# A nanobody against a bacterial RidA family protein

The nanobody covers a patch of this bacterial RidA family protein where the end of a helix lies beside valine-rich strands. All structures and binding effects here are model predictions, and experiments might show otherwise.

Target sequence: MQRVQSGRPLEKQIGFSRVVVAGDLVAVSGCAPTNPDGSSAGGDDPYEQARACLEVIKTALETAGAGLEDVYRTRMYILRAGDSKAVGRAHAEYFAGHPPASTMIVVKELLRPEWLVEIEADARVNLR

Starting nanobody: EVQLVESGGGLVQPGGSLRLSCAASGFTSSVNAMGWFRQAPGQEREFVALIILSFGYTDYSDSARGRFTISRDNAKNTVYLQMNSLKPEDTGVYFCAAGEGILKLRGGERLYWGQGTQVTVSS

Folding the sequences together gives this model.
Amino acid sequence: MQRVQSGRPLEKQIGFSRVVVAGDLVAVSGCAPTNPDGSSAGGDDPYEQARACLEVIKTALETAGAGLEDVYRTRMYILRAGDSKAVGRAHAEYFAGHPPASTMIVVKELLRPEWLVEIEADARVNLR
Amino acid sequence: EVQLVESGGGLVQPGGSLRLSCAASGFTSSVNAMGWFRQAPGQEREFVALIILSFGYTDYSDSARGRFTISRDNAKNTVYLQMNSLKPEDTGVYFCAAGEGILKLRGGERLYWGQGTQVTVSS
């Protein structure tokens, strides 16, 4: 089992990995809308924030040797119900042709006040 | 074209150390991992170690863990395998490999290969 941490301090403090590879299963931890340098991405735009989450997910999948086409499950945590169409549009664009099982729910708050959305994903890869 | 050139092999006594180098060039944007395999006489190539170039994440086979260290020098586009506490069973041809992520690299799937460098641990 491979437990990939990306070097962010919170991974050590809370005890979680960016991605875990367990045989042919790949689990991606919740991705907040962040740039590669760790700063928040997407401004006040839930569509752009969702795209940023999905780019972080895509990069995590690539370190495992997986792609978005291998994702079978997503969960989307949004702050405001009114943002569901924008977040859903970003999700639909990224998973075009390979729609996963999915959940979108409204939560009370996310860990930073500027974050409107966080997304997690599970994938399965058949290499052999 | 992807090119991988290994060096640093040789003859060493049990308990000794060697450092292998792999100079890389010509990577496509999809290549994000490098690693080492070895092949003993009469055996299949087996995974030894990998490094993910973007994160610096490393992983090892059970036989290499604790004795071998994979690292890289981004300035030279070179990956190293520091091999300590060498045993006769480490004897074989060591191949540098490059590919697309942990699962493909560990599985030996769709990799680019170097020509190999001989490591002999005599007892």

Numbering runs sequentially along each chain, without an antibody scheme. In the binder's CDR1, N32 hydrogen-bonds to the backbone of target E62. In CDR2, I52, F55, Y57 and D59 together cover target Q2, V4, S6 and T63. In CDR3, I102 and L103 make backbone hydrogen bonds to target T63 and A64 respectively. Each mutant is built on and compared with the parent, the best design so far.

## CDR2 and the target's first strand

Would dropping Y57A from the panel mean missing a better binder? No, predicted binding declines sharply. Binder Y57 lies against target Q2 and V4, and with alanine the nanobody cannot be placed reliably. The broad ring probably covers the strand in a way a methyl group cannot.

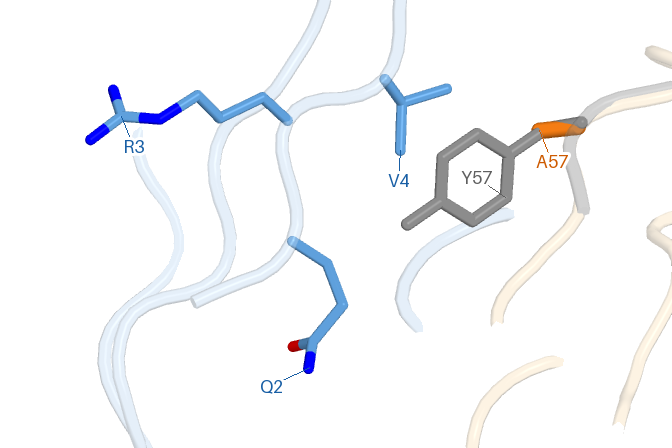
Y57A laid onto the parent's pose near target Q2, R3 and V4, with the old side chain gray, the new orange and target residues blue. Only one of the repeated predictions is pictured each time, with dashes for its possible hydrogen bonds; some don't hold up in repeat predictions, and the text doesn't count them.

## The CDR3 glycines

Would the G107D mutant bind less well than the parent? Yes, it is predicted to bind less well. Binder G107 has no steady target contact, and the mutant's position is uncertain, so the contacts do not explain the loss.

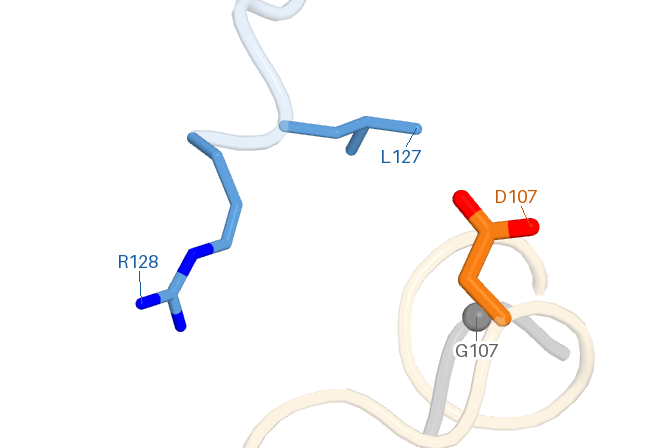
G107D near target L127 and R128.

Tighter or looser binding after G101F? Much looser, by prediction. Binder G101 grazes target E62 through G65 at the helix end, and the mutant has no dependable placement. There may be no room for a ring where the loop passes so close.

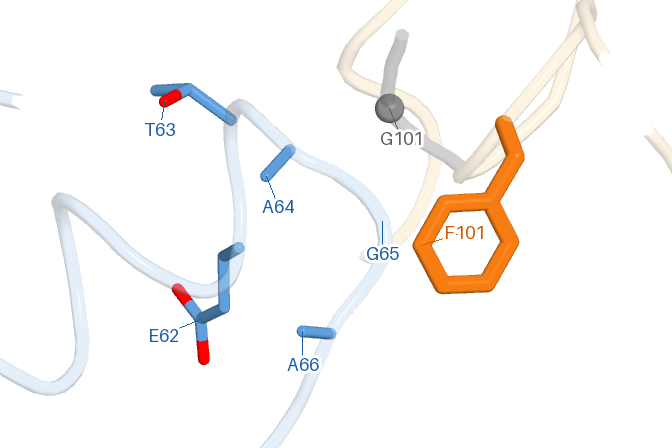
G101F laid onto the parent's pose beside target E62 through A66.

## Across the strand and helix

Should S54A + Y57A + G107H be considered a downgrade? Yes, a large predicted downgrade. In the parent, S54 brushes target T63, Y57 covers target Q2 and V4, and G107 has no lasting contact. The mutant's binding geometry is unresolved. Y57A was damaging alone and could account for the result.

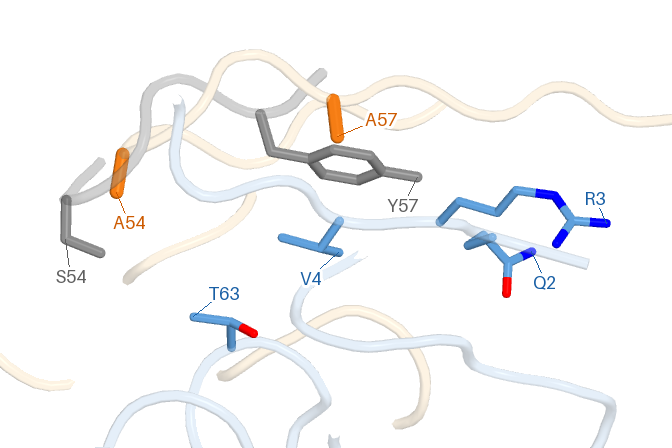
Y57A and S54A with target Q2, R3, V4 and T63.

Where does I52R + G101R + L103I stand relative to the parent? Far behind in predicted binding. Binder I52 rests on target T63, G101 skims the helix end, and L103 nestles against target V21, V125 and L127. No reliable complex emerges for the mutant. Two long, charged arginines may fit this close, largely uncharged surface poorly, but no substitution can be blamed individually.

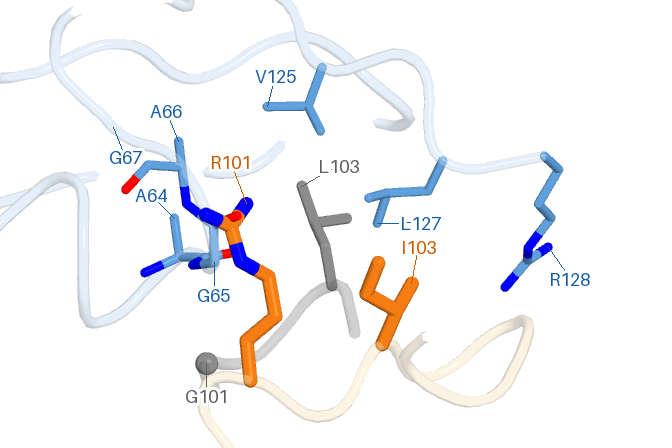
L103I and G101R laid onto the parent's pose near target A64, G65, V125 and L127.

Does D59S make this a better or a worse binder? A much worse one, as modelled. Binder D59 hydrogen-bonds to target Q2, whereas the serine mutant cannot be positioned with confidence. Serine can also form hydrogen bonds, but may be too short to reach the glutamine.

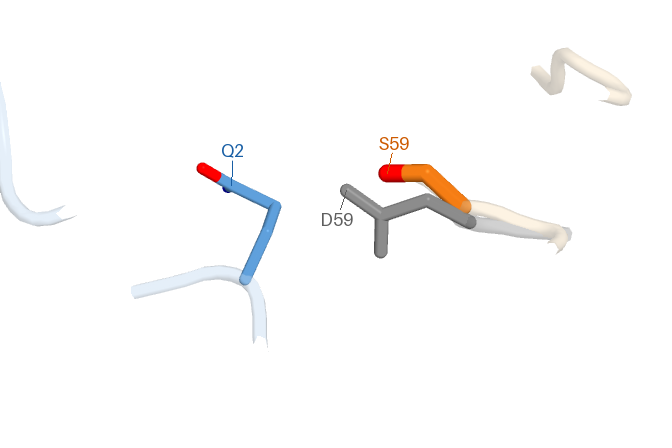
D59S laid onto the parent's pose beside target Q2.

## CDR3 beside the helix end

Would leaving out K104H mean missing a better binder? Yes, it is predicted to bind better and becomes the parent. Binder K104 only brushes target G65 and L127, while histidine settles against both, perhaps because a compact ring fits there more readily. Binder I102 also gains contact with target V21, and binder R106 with target Q2.

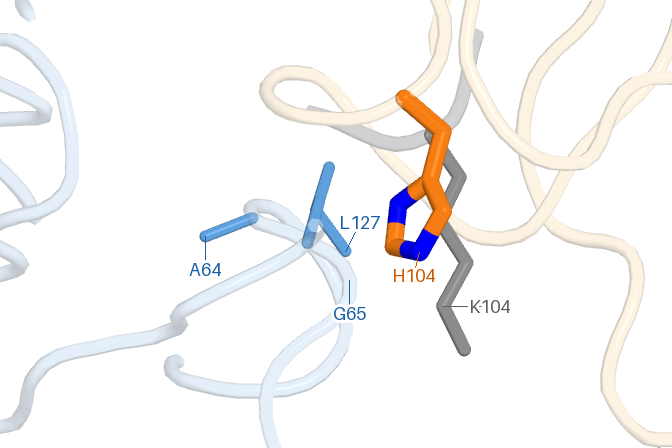
K104H with target A64, G65 and L127.

## The CDR2 aromatics

Would the F55T mutant bind less well than the parent? No, it is expected to bind about as well, and the parent stays. Binder F55 lies on target V4 and S6, whereas threonine merely grazes target T63. The ring's contacts apparently add little overall.

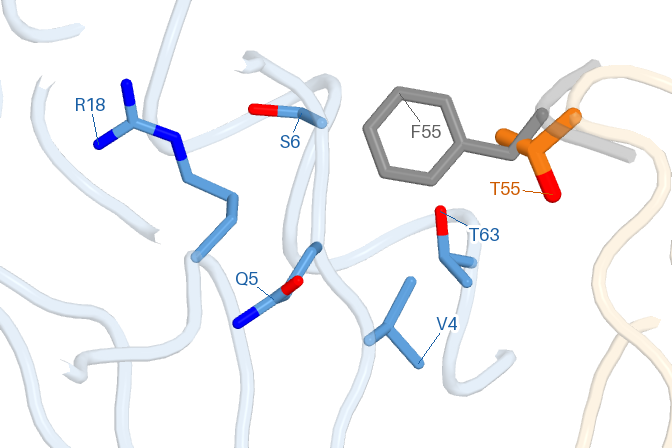
F55T with target V4, Q5, S6, R18 and T63.

Is binding tighter or looser after F55V + Y57S + H104R? Far looser, in the prediction. The parent sets F55 against target V4 and S6, Y57 against target V4, and H104 against target G65 and L127. The mutant has no trustworthy placement. Since position 55 tolerates threonine and position 57 does not tolerate alanine, losing the tyrosine is the likeliest cause, though this mutant does not isolate it.

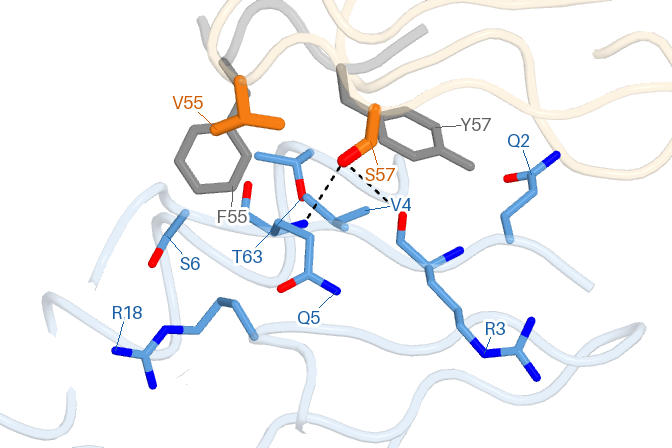
F55V and Y57S with target Q2 through S6, R18 and T63.

## CDR3 and the target's C-terminus

Does H104K + G107H + E109L count as a downgrade? No, it is a predicted upgrade, and all three substitutions carry forward. The restored K104 trades histidine's packing for a hydrogen bond to the backbone of target G65. Binder H107 rests on target L127, where glycine only skimmed target R128. Binder L109 keeps glutamate's contact with target L127 but gives up its salt bridge to target R128.

Nearby, binder L103 gains packing with target L127 and loses it with target A64, and binder I102 leaves target V21. Enclosing the target's leucine may be worth more than a salt bridge at the chain's end, although the credit cannot be divided among the substitutions.

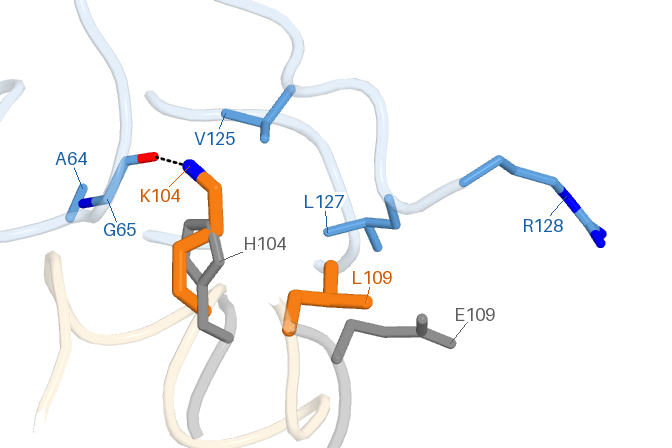
H104K and E109L with target A64, G65, V125, L127 and R128.

## Packing along the strands

Where does F55W + D59T + L103I stand against the parent? Behind it in predicted binding. Tryptophan keeps phenylalanine's contacts with target V4 and T63 and adds target S6, R18, V19 and A60. Threonine touches target Q2 without aspartate's hydrogen bond. Isoleucine retains leucine's contacts and adds target D24, while binder K104 loses its bond to target G65. The lost hydrogen bonds or the added bulk may matter, but wider contact evidently does not ensure a better result.

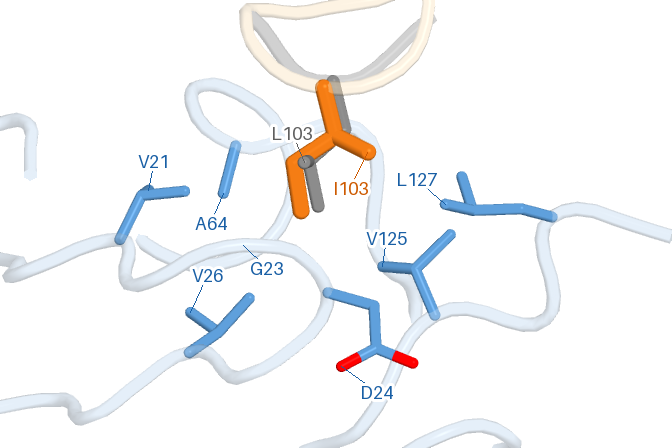
L103I with target V21, D24, A64, V125 and L127.

Does F55I give a better or a worse binder? A better one, by prediction, and it becomes the parent. Binder F55 presses on target V4 and T63, while isoleucine makes only glancing contact with those residues and target Q5. Binder I102 also loses a backbone hydrogen bond to target A64. These contacts do not explain the gain.

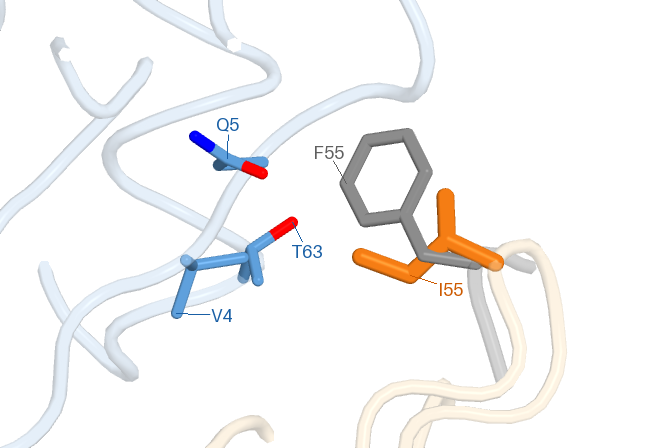
F55I with target V4, Q5 and T63.

## Around target Q2

Would discarding Y57S mean missing a better binder? No, computed binding falls steeply. Binder Y57 covers target Q2 and V4, and with serine no convincing complex forms. Serine retains a hydroxyl yet fares badly, as alanine does, which suggests that the ring is what matters.

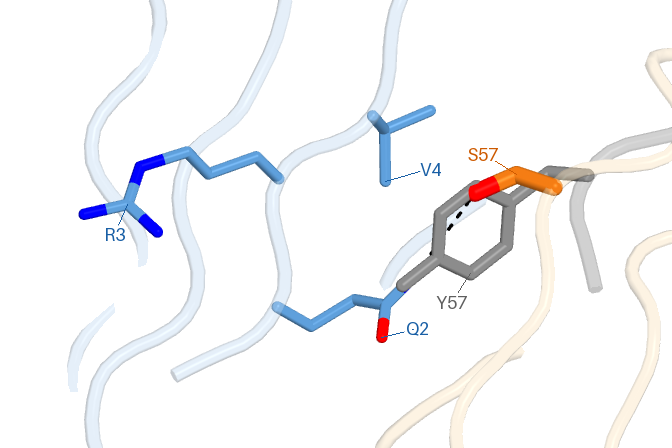
Y57S with target Q2, R3 and V4.

Would the I102Q mutant bind less well than the parent? Yes, far less well, as modelled. Binder I102 fits against target Q2, T63 and A64, with a backbone hydrogen bond to that threonine. The mutant's placement is uncertain. Glutamine could make the same backbone bond, so the likely problem is a polar amide in a space suited to hydrocarbon.

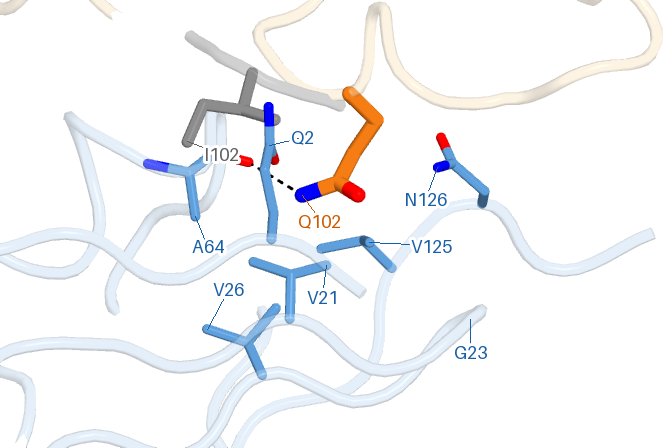
I102Q with target Q2, V21, V26, A64 and V125.

Tighter or looser after D59L? Neither, really: predicted binding is comparable, and the parent stays. Leucine replaces the hydrogen bond to target Q2 with packing, while binder I102 loses its packing against target Q2 and T63. Taken with D59S, this suggests that reaching the target's glutamine matters more than hydrogen-bonding to it.

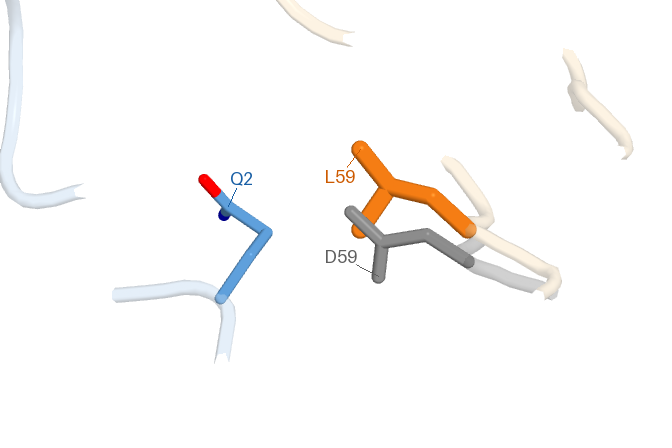
D59L beside target Q2.

## The whole interface

The best design differs from the start by F55I + G107H + E109L, with lysine back at position 104. It is predicted to bind far better than the start, and its interface is modelled with confidence.

Final nanobody: EVQLVESGGGLVQPGGSLRLSCAASGFTSSVNAMGWFRQAPGQEREFVALIILSIGYTDYSDSARGRFTISRDNAKNTVYLQMNSLKPEDTGVYFCAAGEGILKLRHGLRLYWGQGTQVTVSS

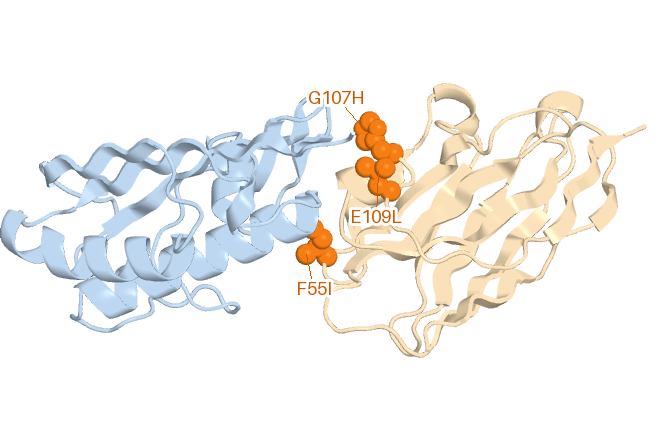
The final complex, with the target pale blue, the binder pale orange and the side chains that differ from the start as orange spheres.

The predictions favor a binder with an aromatic ring at 57 over target Q2 and V4, a hydrophobic side chain at 102, and enough reach at 59 to meet target Q2, whether by aspartate or leucine. The backbones of binder I102 and L103 bond to the helix end, with L103 lying against target V21, V125 and L127. Binder N32 and I52 also contact the helix, though neither they nor L103 are varied alone.

At the edges, the predictions favor isoleucine over phenylalanine at 55, and the combination of K104, H107 and L109 around target G65 and L127. They argue against small side chains at binder position 57, serine at 59, bulk at 101, glutamine at 102 and aspartate at 107.